The surface this nanobody covers is made of a β-strand at the target's N-terminus, the face of a nearby helix, and acidic residues on another strand. The target is a STAS domain-containing protein from Sphingomonadales, and the sequence given here may be just one domain of it.

Target sequence: MVVVFGESANIRAIEGIRTTLLEAFQLHDDLELDVSQVAEADLSFLQLIEAARKFAATEGKRIRLTAPATASLAALLDRAGILAGDPAGIDDFWLKGDVQ

Starting nanobody (VHH): QVQLQESGGGLVQAGGSLRLSCAASGNTSGINTMGWYRQAPGKEREFVAGIQRDGIAFYADSVKGRFTISRDNAKNTVYLQMNSLKPEDTAVYYCAVSSSRGLNEKRPDIYWGQGTQVTVSS

Modelled complex:
């Protein structure tokens, strides 16, 4: 299942995105996220995706990006301190679109 | 009640394109997600694509990159642009709508169109 996000992925949109991911995981074990059109993201989006990675791992499911994070998302990740060389695979997920 | 009117099906050669439309009418205020399922002869109905009122789209792996879903919220109409069609895409395509953020065919809040035939010949 491929999920394509729109331009807005911030605190105002987060409850809808959360519900969307939960419903998708009820039907599919392997989700790909296309964030290429996301223009307005904040920390809430990053935290939700990280929570989804942990949930998928607990449930034996998979989540990945269709492509590496855009420059704007990478900058947000860096400002939030998420890309501080974490060996838990967070950098690989966001920067390489790696398989989880 | 919600009524769904599908259009745009037909016969097309492999590699060709078709555009499906589905207009919803009646009690449409609760519709959030619109999209498409398909059923080929002798196979189970399968999800194709869906789109939420806020524009979040989701696709089956088999159609990503070839199909594009869109909607016009003012007209309560969903569109499926089908490019690079293959014989394996031959099926009856069913419009579906739901009040949820998904198109789970087992939920009671899902409504179905009557289907439109798409046939892709070699």
């Amino acid at each position: 299942m491929v999920v394509v996000f729109g331009e807005s992925a911030n605190i105002r949109a987060i409850e809808g995105i959360r519900t969307t991911l939960l419903e998708a995981f009820q039907l599919h074990d392997d989700l790909e996220l296309d964030v290429s059109q996301v223009a307005e993201a904040d920390l809430s989006f990053l935290q939700l995706i990280e929570a989804a990675r942990k949930f998928a791992a607990t449930e034996g499911k998979r989540i990945r990006l269709t492509a590496p994070a855009t420059a704007s998302l990478a900058a947000l990740l860096d400002r939030a301190g998420i890309l501080a060389g974490d060996p838990a695979g967070i950098d690989d997920f966001w920067l390489k679109g790696d398989v989880q | 009640q919600v009524q769904l009117q599908e259009s745009g099906g037909g016969l097309v050669q492999a590699g060709g394109s078709l555009r499906l439309s589905c207009a919803a009418s009646g009690n449409t205020s609760g519709i959030n997600t619109m999209g498409w399922y398909r059923q080929a002869p002798g196979k189970e109905r399968e999800f194709v694509a869906g789109i939420q009122r806020d524009g979040i789209a989701f696709y089956a792996d088999s159609v990503k990159g070839r199909f594009t879903i869109s909607r016009d919220n003012a007209k309560n109409t969903v569109y499926l642009q089908m490019n690079s069609l293959k014989p394996e895409d031959t099926a009856v395509y069913y419009c579906a709508v739901s009040s949820s953020r998904g198109l789970n065919e087992k939920r009671p809040d899902i409504y179905w169109g009557q289907g439109t035939q798409v046939t892709v010949s070699s």

All structures and binding outcomes described here come from computation, and none has been measured. Residues are numbered sequentially along each chain, without an antibody numbering scheme, and every edit is to the binder.

In the starting model, the binder's CDR2 lies along the target strand, with Ala57 and Tyr59 making backbone hydrogen bonds to target Val4 and Val2. Binder Phe58 rests on target Met1 and Val3, and framework residues Phe47, Asp61 and Lys64 gather around the start of the same strand. On the helix, binder Gln52 hydrogen-bonds to target Thr20. From CDR3, Arg101 lies against target Gly16 and Thr19, the Gly102 backbone bonds to target Glu23, and Asn104 meets target Leu27.

Trial 1 is G55Y, in CDR2. It seems from the prediction that this variant binds about as strongly as the running best, here the starting design. Gly55 only grazes target Val4, and tyrosine does no more, so the added ring apparently finds nothing to rest on. The edit is not kept.

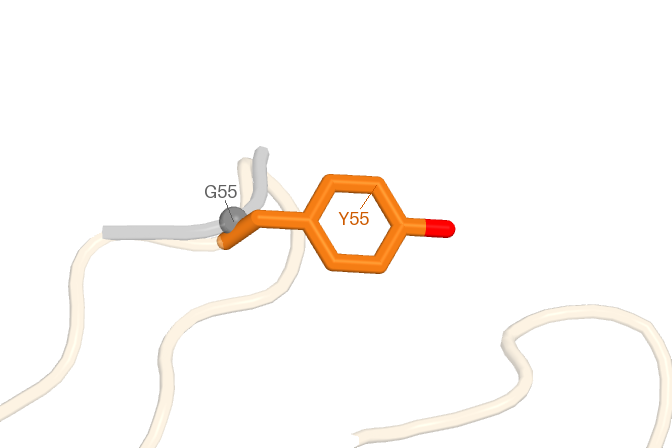
G55Y, with no target residue near enough to draw; close-ups show the old side chain in gray, the new one in orange and target residues in blue. The close-ups each come from a single predicted structure, whose polar contacts are dashed; the description keeps to bonds found in a majority of the models.

Trial 2 is S100R, in CDR3. Benchmarked against the running best, the variant ranks higher for predicted binding. Serine hardly reaches target Glu23, whereas arginine lies against it and forms a salt bridge. A long, positive side chain plausibly suits this acidic spot on the helix. Binder Phe58 also gains contact with target Thr20. S100R is carried forward.

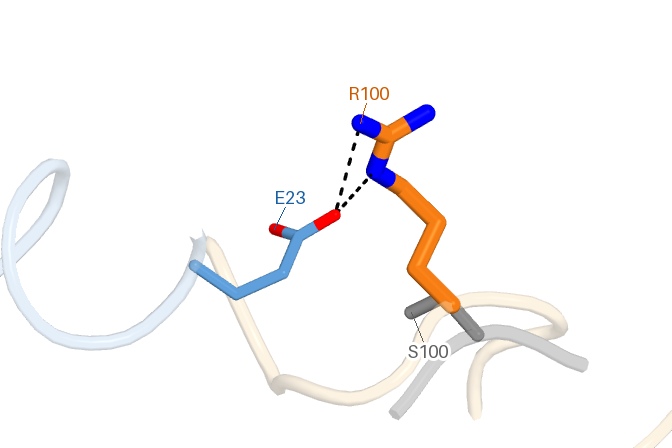
S100R beside target Glu23.

Trial 3 is R100G, and its predicted effect is to lower affinity. Glycine gives up both the packing and the salt bridge with target Glu23. That glutamate picks up a backbone hydrogen bond from binder Gly102 and a salt bridge from binder Arg107, while a bridge between binder Lys64 and target Asp34 is lost. The substitute contacts apparently do not cover the losses, and Arg100 stays.

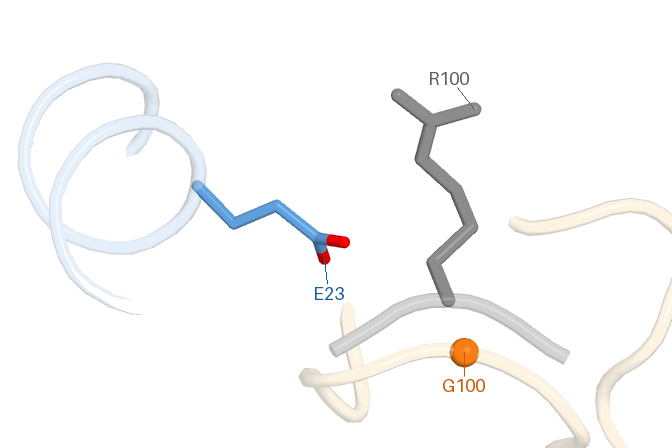
R100G with target Glu23.

Trial 4 looks at R100L, which is predicted to impair binding. Leucine retains some bulk but only brushes target Glu23 and cannot pair with its charge. Binder Arg107 again bridges to the glutamate without rescuing the result. With serine, glycine and leucine all behind arginine, the likely need at position 100 is reach combined with positive charge. The edit is dropped.

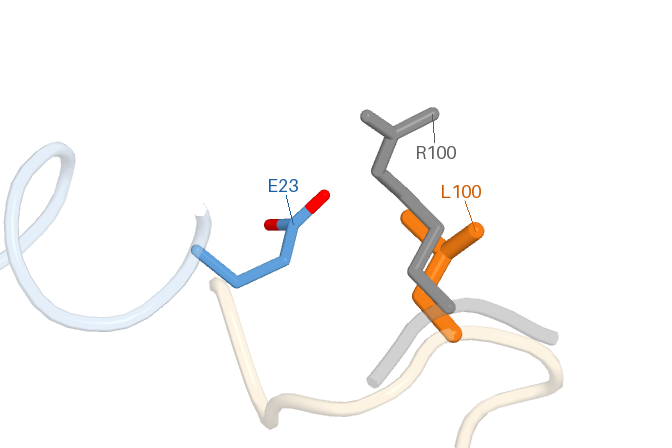
R100L next to target Glu23.

Trial 5 combines Q52H in CDR2 with N104R in CDR3. The variant seems, as modelled, to bind far less strongly than the running best. Beforehand, Gln52 packs and hydrogen-bonds against target Thr20, and Asn104 rests on target Leu27. Afterwards the binder cannot be placed reliably on the target, so there are no new contacts to read, and the damage cannot be assigned to either edit. Neither is kept.

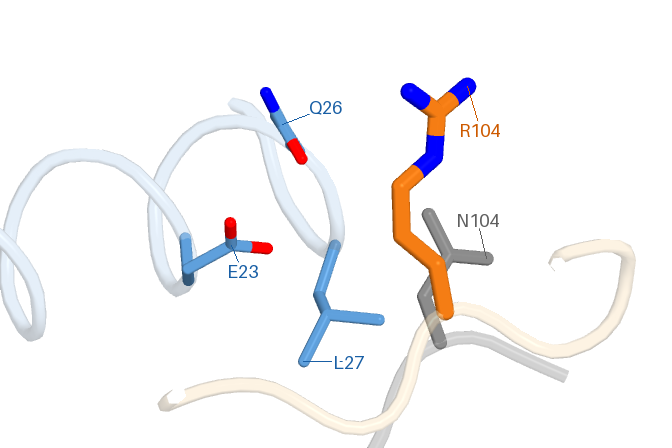
N104R with target Glu23, Gln26 and Leu27.

Trial 6 is R101N, in CDR3. Set against the running best, it ranks about equally for predicted binding. Arginine's packing on target Gly16 and Thr19 gives way to hydrogen bonds from asparagine to the Gly16 backbone, Thr19 and Thr20. Elsewhere, binder Arg107 gains a salt bridge to target Glu23, and binder Lys64 loses its bridge to target Asp34. A short amide suits threonine hydroxyls, but the overall exchange appears even, and Arg101 stays.

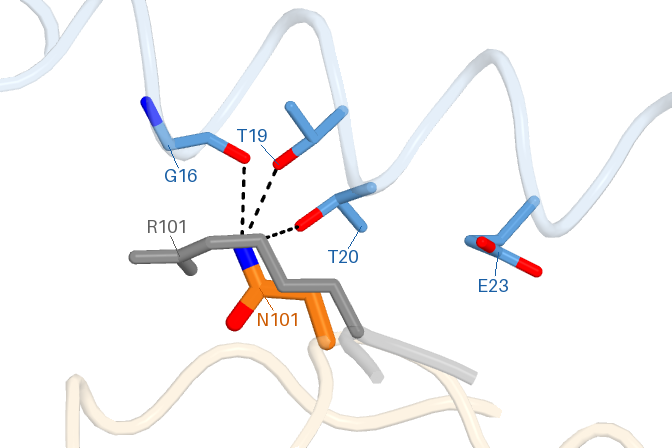
R101N among target Gly16, Thr19, Thr20 and Glu23.

Trial 7 makes Y59W in CDR2, and what this does is lower predicted affinity sharply. Tyr59 pairs its backbone with target Val2 and lays its side chain on target Val4. With tryptophan, no dependable arrangement of the complex emerges. One possibility is that the larger ring system cannot fit without disturbing the strand pairing. Tyr59 is retained.

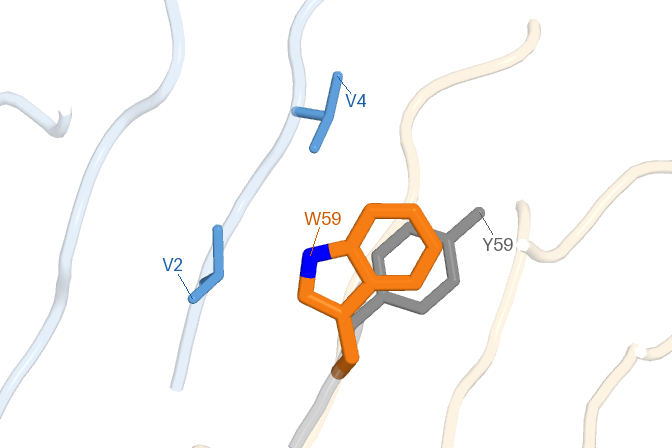
Y59W beside target Val2 and Val4.

Trial 8 turns to I56T, also in CDR2, which greatly impairs computed binding. Ile56 sits between the target's strand and helix, in light contact with Val3, Val4, Phe5, Ile17 and Thr20. Threonine makes similarly faint contacts, losing target Ile17 and adding Gly6. So small a shift does not explain so large a drop, though placing a hydroxyl in mostly hydrophobic surroundings may be costly. The edit is discarded.

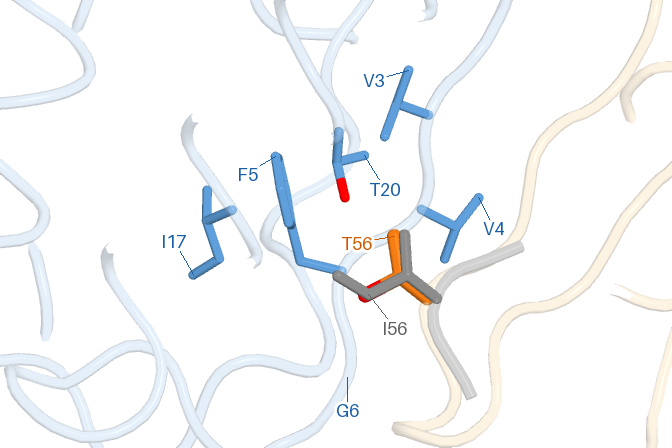
I56T among target Val3, Val4, Phe5, Gly6, Ile17 and Thr20.

Trial 9 is N104E, and the prediction suggests that this variant binds far less strongly than the running best. Glutamate still rests on target Leu27, as asparagine does, but brings a negative charge close to target Glu23. Repulsion is a reasonable explanation. In addition, binder Phe58 leaves target Thr20, and binder Lys64 switches its salt bridge from target Asp34 to Glu32. Asn104 stays.

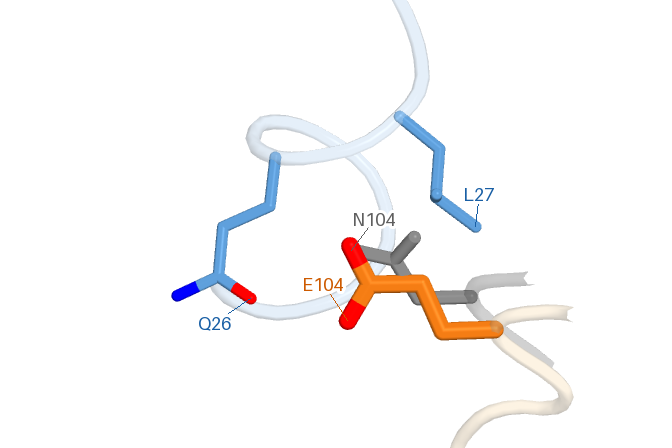
N104E with target Gln26 and Leu27.

Trial 10 is Y59D. Compared with the running best, the variant ranks far lower for predicted binding. The model settles on no trustworthy placement, leaving the new contacts unknown. Aspartate removes the ring that covers target Val4 and puts a charge beside a hydrophobic strand. Since tryptophan also fares badly, the position seems to depend on tyrosine's particular size and shape. The edit is not kept.

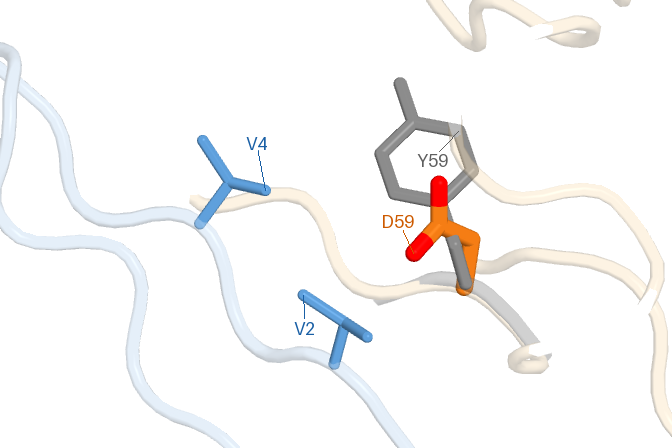
Y59D laid onto the earlier design's pose, with target Val2 and Val4.

Trial 11 introduces R101Y, whose computed effect is to lower affinity. Tyrosine lies on target Gly16 and Thr19 much as arginine does. Binder Ile56 gains packing on target Ile17 and binder Arg107 bridges to target Glu23, while binder Lys64 parts from target Asp34. The same exchange of salt bridges accompanies the neutral R101N, so the contacts do not readily explain this loss. A rigid ring may simply fit the helix less well. Arg101 remains.

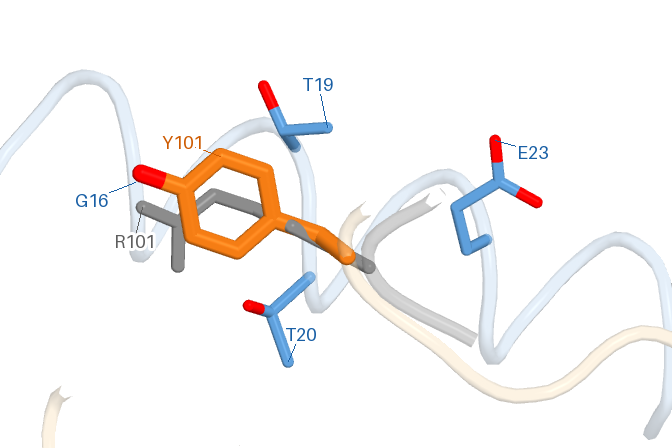
R101Y among target Gly16, Thr19, Thr20 and Glu23.

Trial 12 looks at G102V, in CDR3, which is predicted to improve binding. In the running best, Gly102 has no lasting contact with the target. Valine settles against target Thr20, Glu23 and Ala24, and its backbone hydrogen-bonds to Glu23. Neighbouring binder Arg101 adds packing on Thr20 and its own backbone bond to Glu23, although binder Lys64 loses its bridge to target Asp34. A small branched side chain probably fills open space on the helix face and may also steady the loop. G102V joins S100R in the running best.

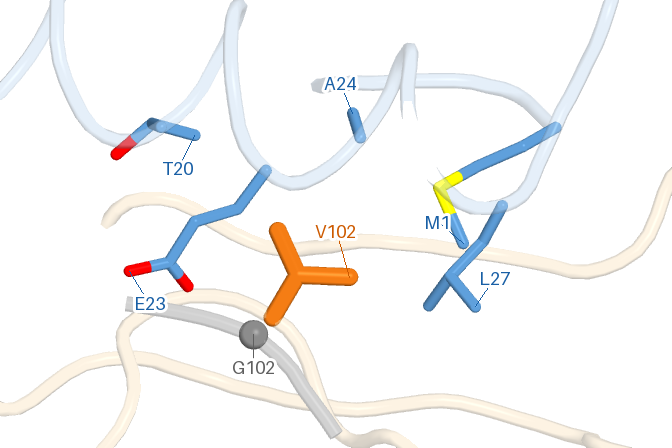
G102V with target Met1, Thr20, Glu23, Ala24 and Leu27.

Trial 13 is A57Y, in CDR2. It seems that the modelled variant binds about as strongly as the running best. The backbone hydrogen bond to target Val4 persists, and tyrosine adds packing on Val4 and a hydrogen bond to target Gln37. These additions bring no clear benefit, which suggests that the backbone does the main work here. Ala57 stays.

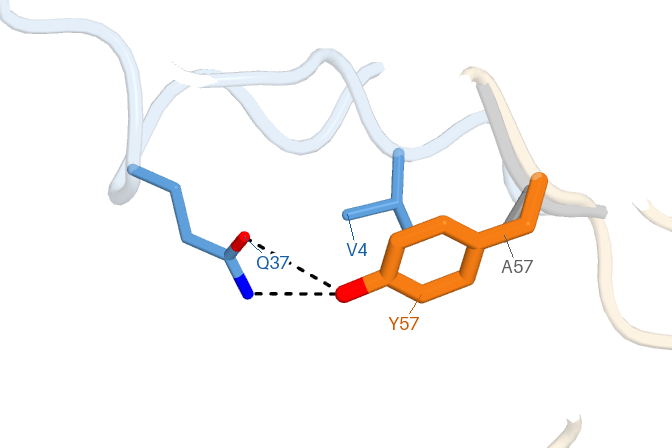
A57Y beside target Val4 and Gln37.

Trial 14 is R107L, in CDR3. Benchmarked against the running best, it ranks about level for predicted binding. Neither arginine nor leucine holds a consistent contact with the target. Arg107 reaches target Glu23 in several earlier variants, but in this design its charge appears dispensable. The running best is unchanged.

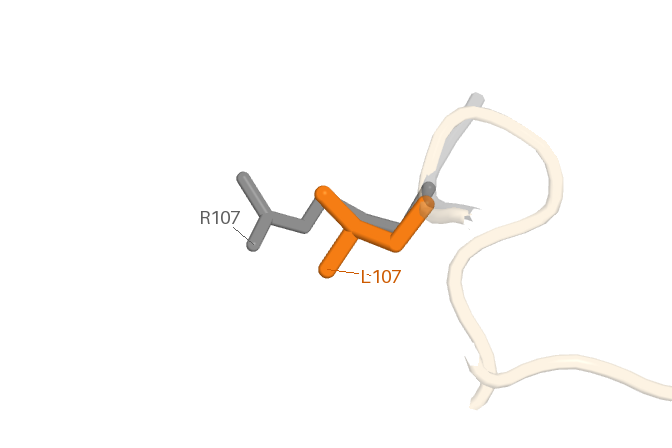
R107L, with no target residue close enough to be shown.

Trial 15 makes Q52N, which leaves expected affinity about where it is. The shorter amide preserves the hydrogen bond to target Thr20, and binder Ile56 gains packing on target Ile17 and Thr20. Either amide seems able to serve the threonine, and the extra packing yields no evident advantage. Gln52 is retained.

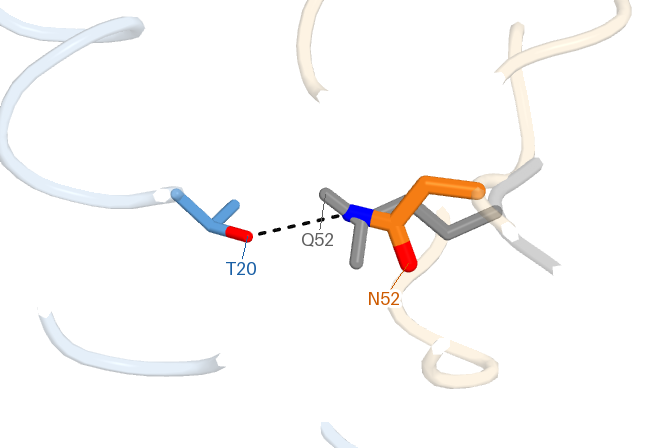
Q52N next to target Thr20.

Trial 16 pairs I56T with N104R, and together they severely impair predicted binding. Position 56 touches target Phe5 before and after, and position 104 stays on target Leu27, so the contacts offer no explanation. I56T alone causes a large drop on the earlier design in trial 8 and could be sufficient here. The separate effect of N104R is unknown. Both edits are dropped.

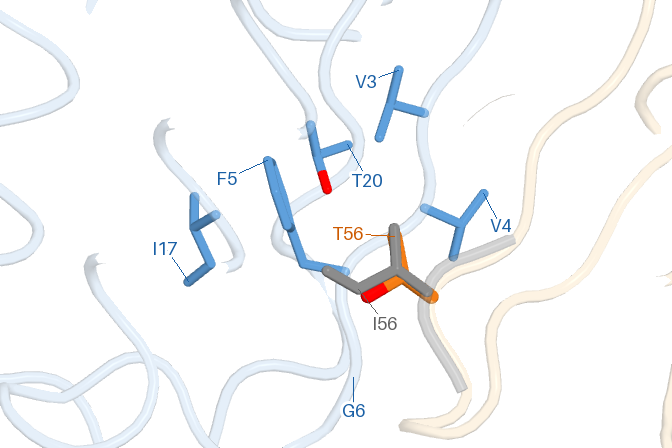
I56T with target Val3, Val4, Phe5, Gly6, Ile17 and Thr20.

Trial 17 pairs F58L in CDR2 with R107L. The prediction indicates that this variant binds more strongly than the running best. Leu58 keeps phenylalanine's packing on target Met1 and Val3 but no longer reaches target Thr20, and position 107 still has no steady partner. Because R107L alone is neutral on the same design, F58L is the likelier source of the gain, though it may depend on the pairing. No new contact accounts for the result; perhaps leucine fits more comfortably against the strand. Both edits are carried forward.

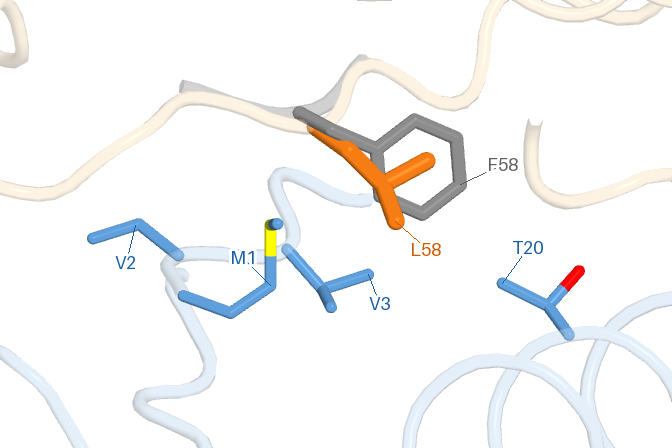
F58L among target Met1, Val2, Val3 and Thr20.

Trial 18 is L103I, in CDR3. Held up against the running best, the variant ranks about the same for computed binding. Both side chains merely skim target Leu27, so moving the branch point probably changes little at the interface. Leu103 stays.

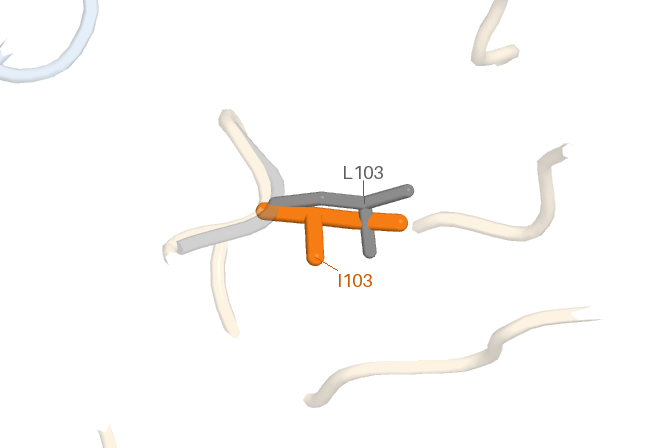
L103I, with no target residue within drawing range.

Trial 19 makes A57S, and predicted affinity is essentially unchanged. Serine keeps the backbone hydrogen bond to target Val4. Alanine, tyrosine and serine all perform similarly, as expected of a position that binds mainly through its main chain. The edit is not kept.

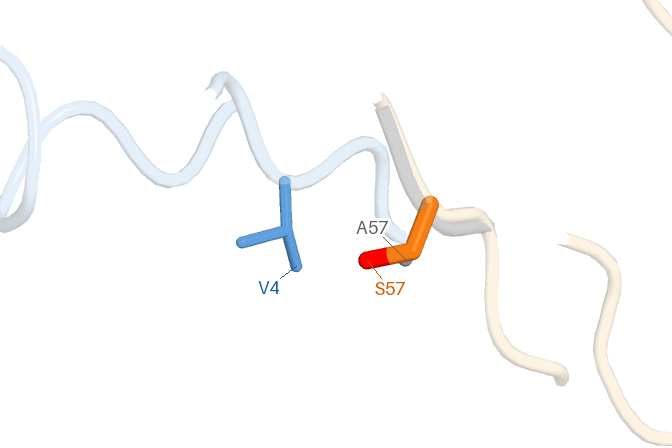
A57S beside target Val4.

The best design overall is the one from trial 17, carrying F58L, S100R, G102V and R107L. It ranks far above the start for predicted binding, and its interface is modelled with confidence.

Final sequence: QVQLQESGGGLVQAGGSLRLSCAASGNTSGINTMGWYRQAPGKEREFVAGIQRDGIALYADSVKGRFTISRDNAKNTVYLQMNSLKPEDTAVYYCAVSSRRVLNEKLPDIYWGQGTQVTVSS

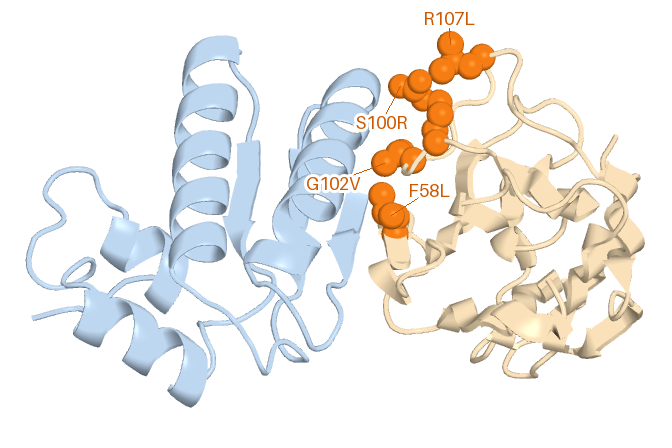
The whole final complex, with the target in pale blue, the binder in pale orange and the side chains that differ from the start as orange spheres.

The predictions favor a binder that pairs with the target's N-terminal strand while fitting closely against its helix. Along the strand, binder positions 57 and 59 supply backbone hydrogen bonds to target Val4 and Val2. Position 57 accepts small or aromatic side chains, whereas 59 favors tyrosine. Hydrophobic residues suit the neighbouring positions: isoleucine at 56 against target Phe5, and leucine at 58, tested only alongside Leu107, against target Met1 and Val3. In the framework, Phe47 and Asp61 hold target Met1, and Lys64 rests on target Val2 and bridges to Asp34 in the final model, though none of these framework positions is tested by an edit.

On the helix, the predictions favor valine at binder position 102, packed against target Thr20, Glu23 and Ala24, and an amide at 52 to hydrogen-bond with Thr20. Arginine or asparagine serves at binder 101, and asparagine at 104 covers target Leu27. Arginine is the best residue tried at binder 100, although its salt bridge to target Glu23 is not among the final model's contacts. The changes to avoid in the binder, by these predictions, are threonine at 56, tryptophan or aspartate at 59, glycine or leucine at 100, tyrosine at 101, the pairing of Q52H with N104R, and a negative charge at 104, close to the target's Glu23.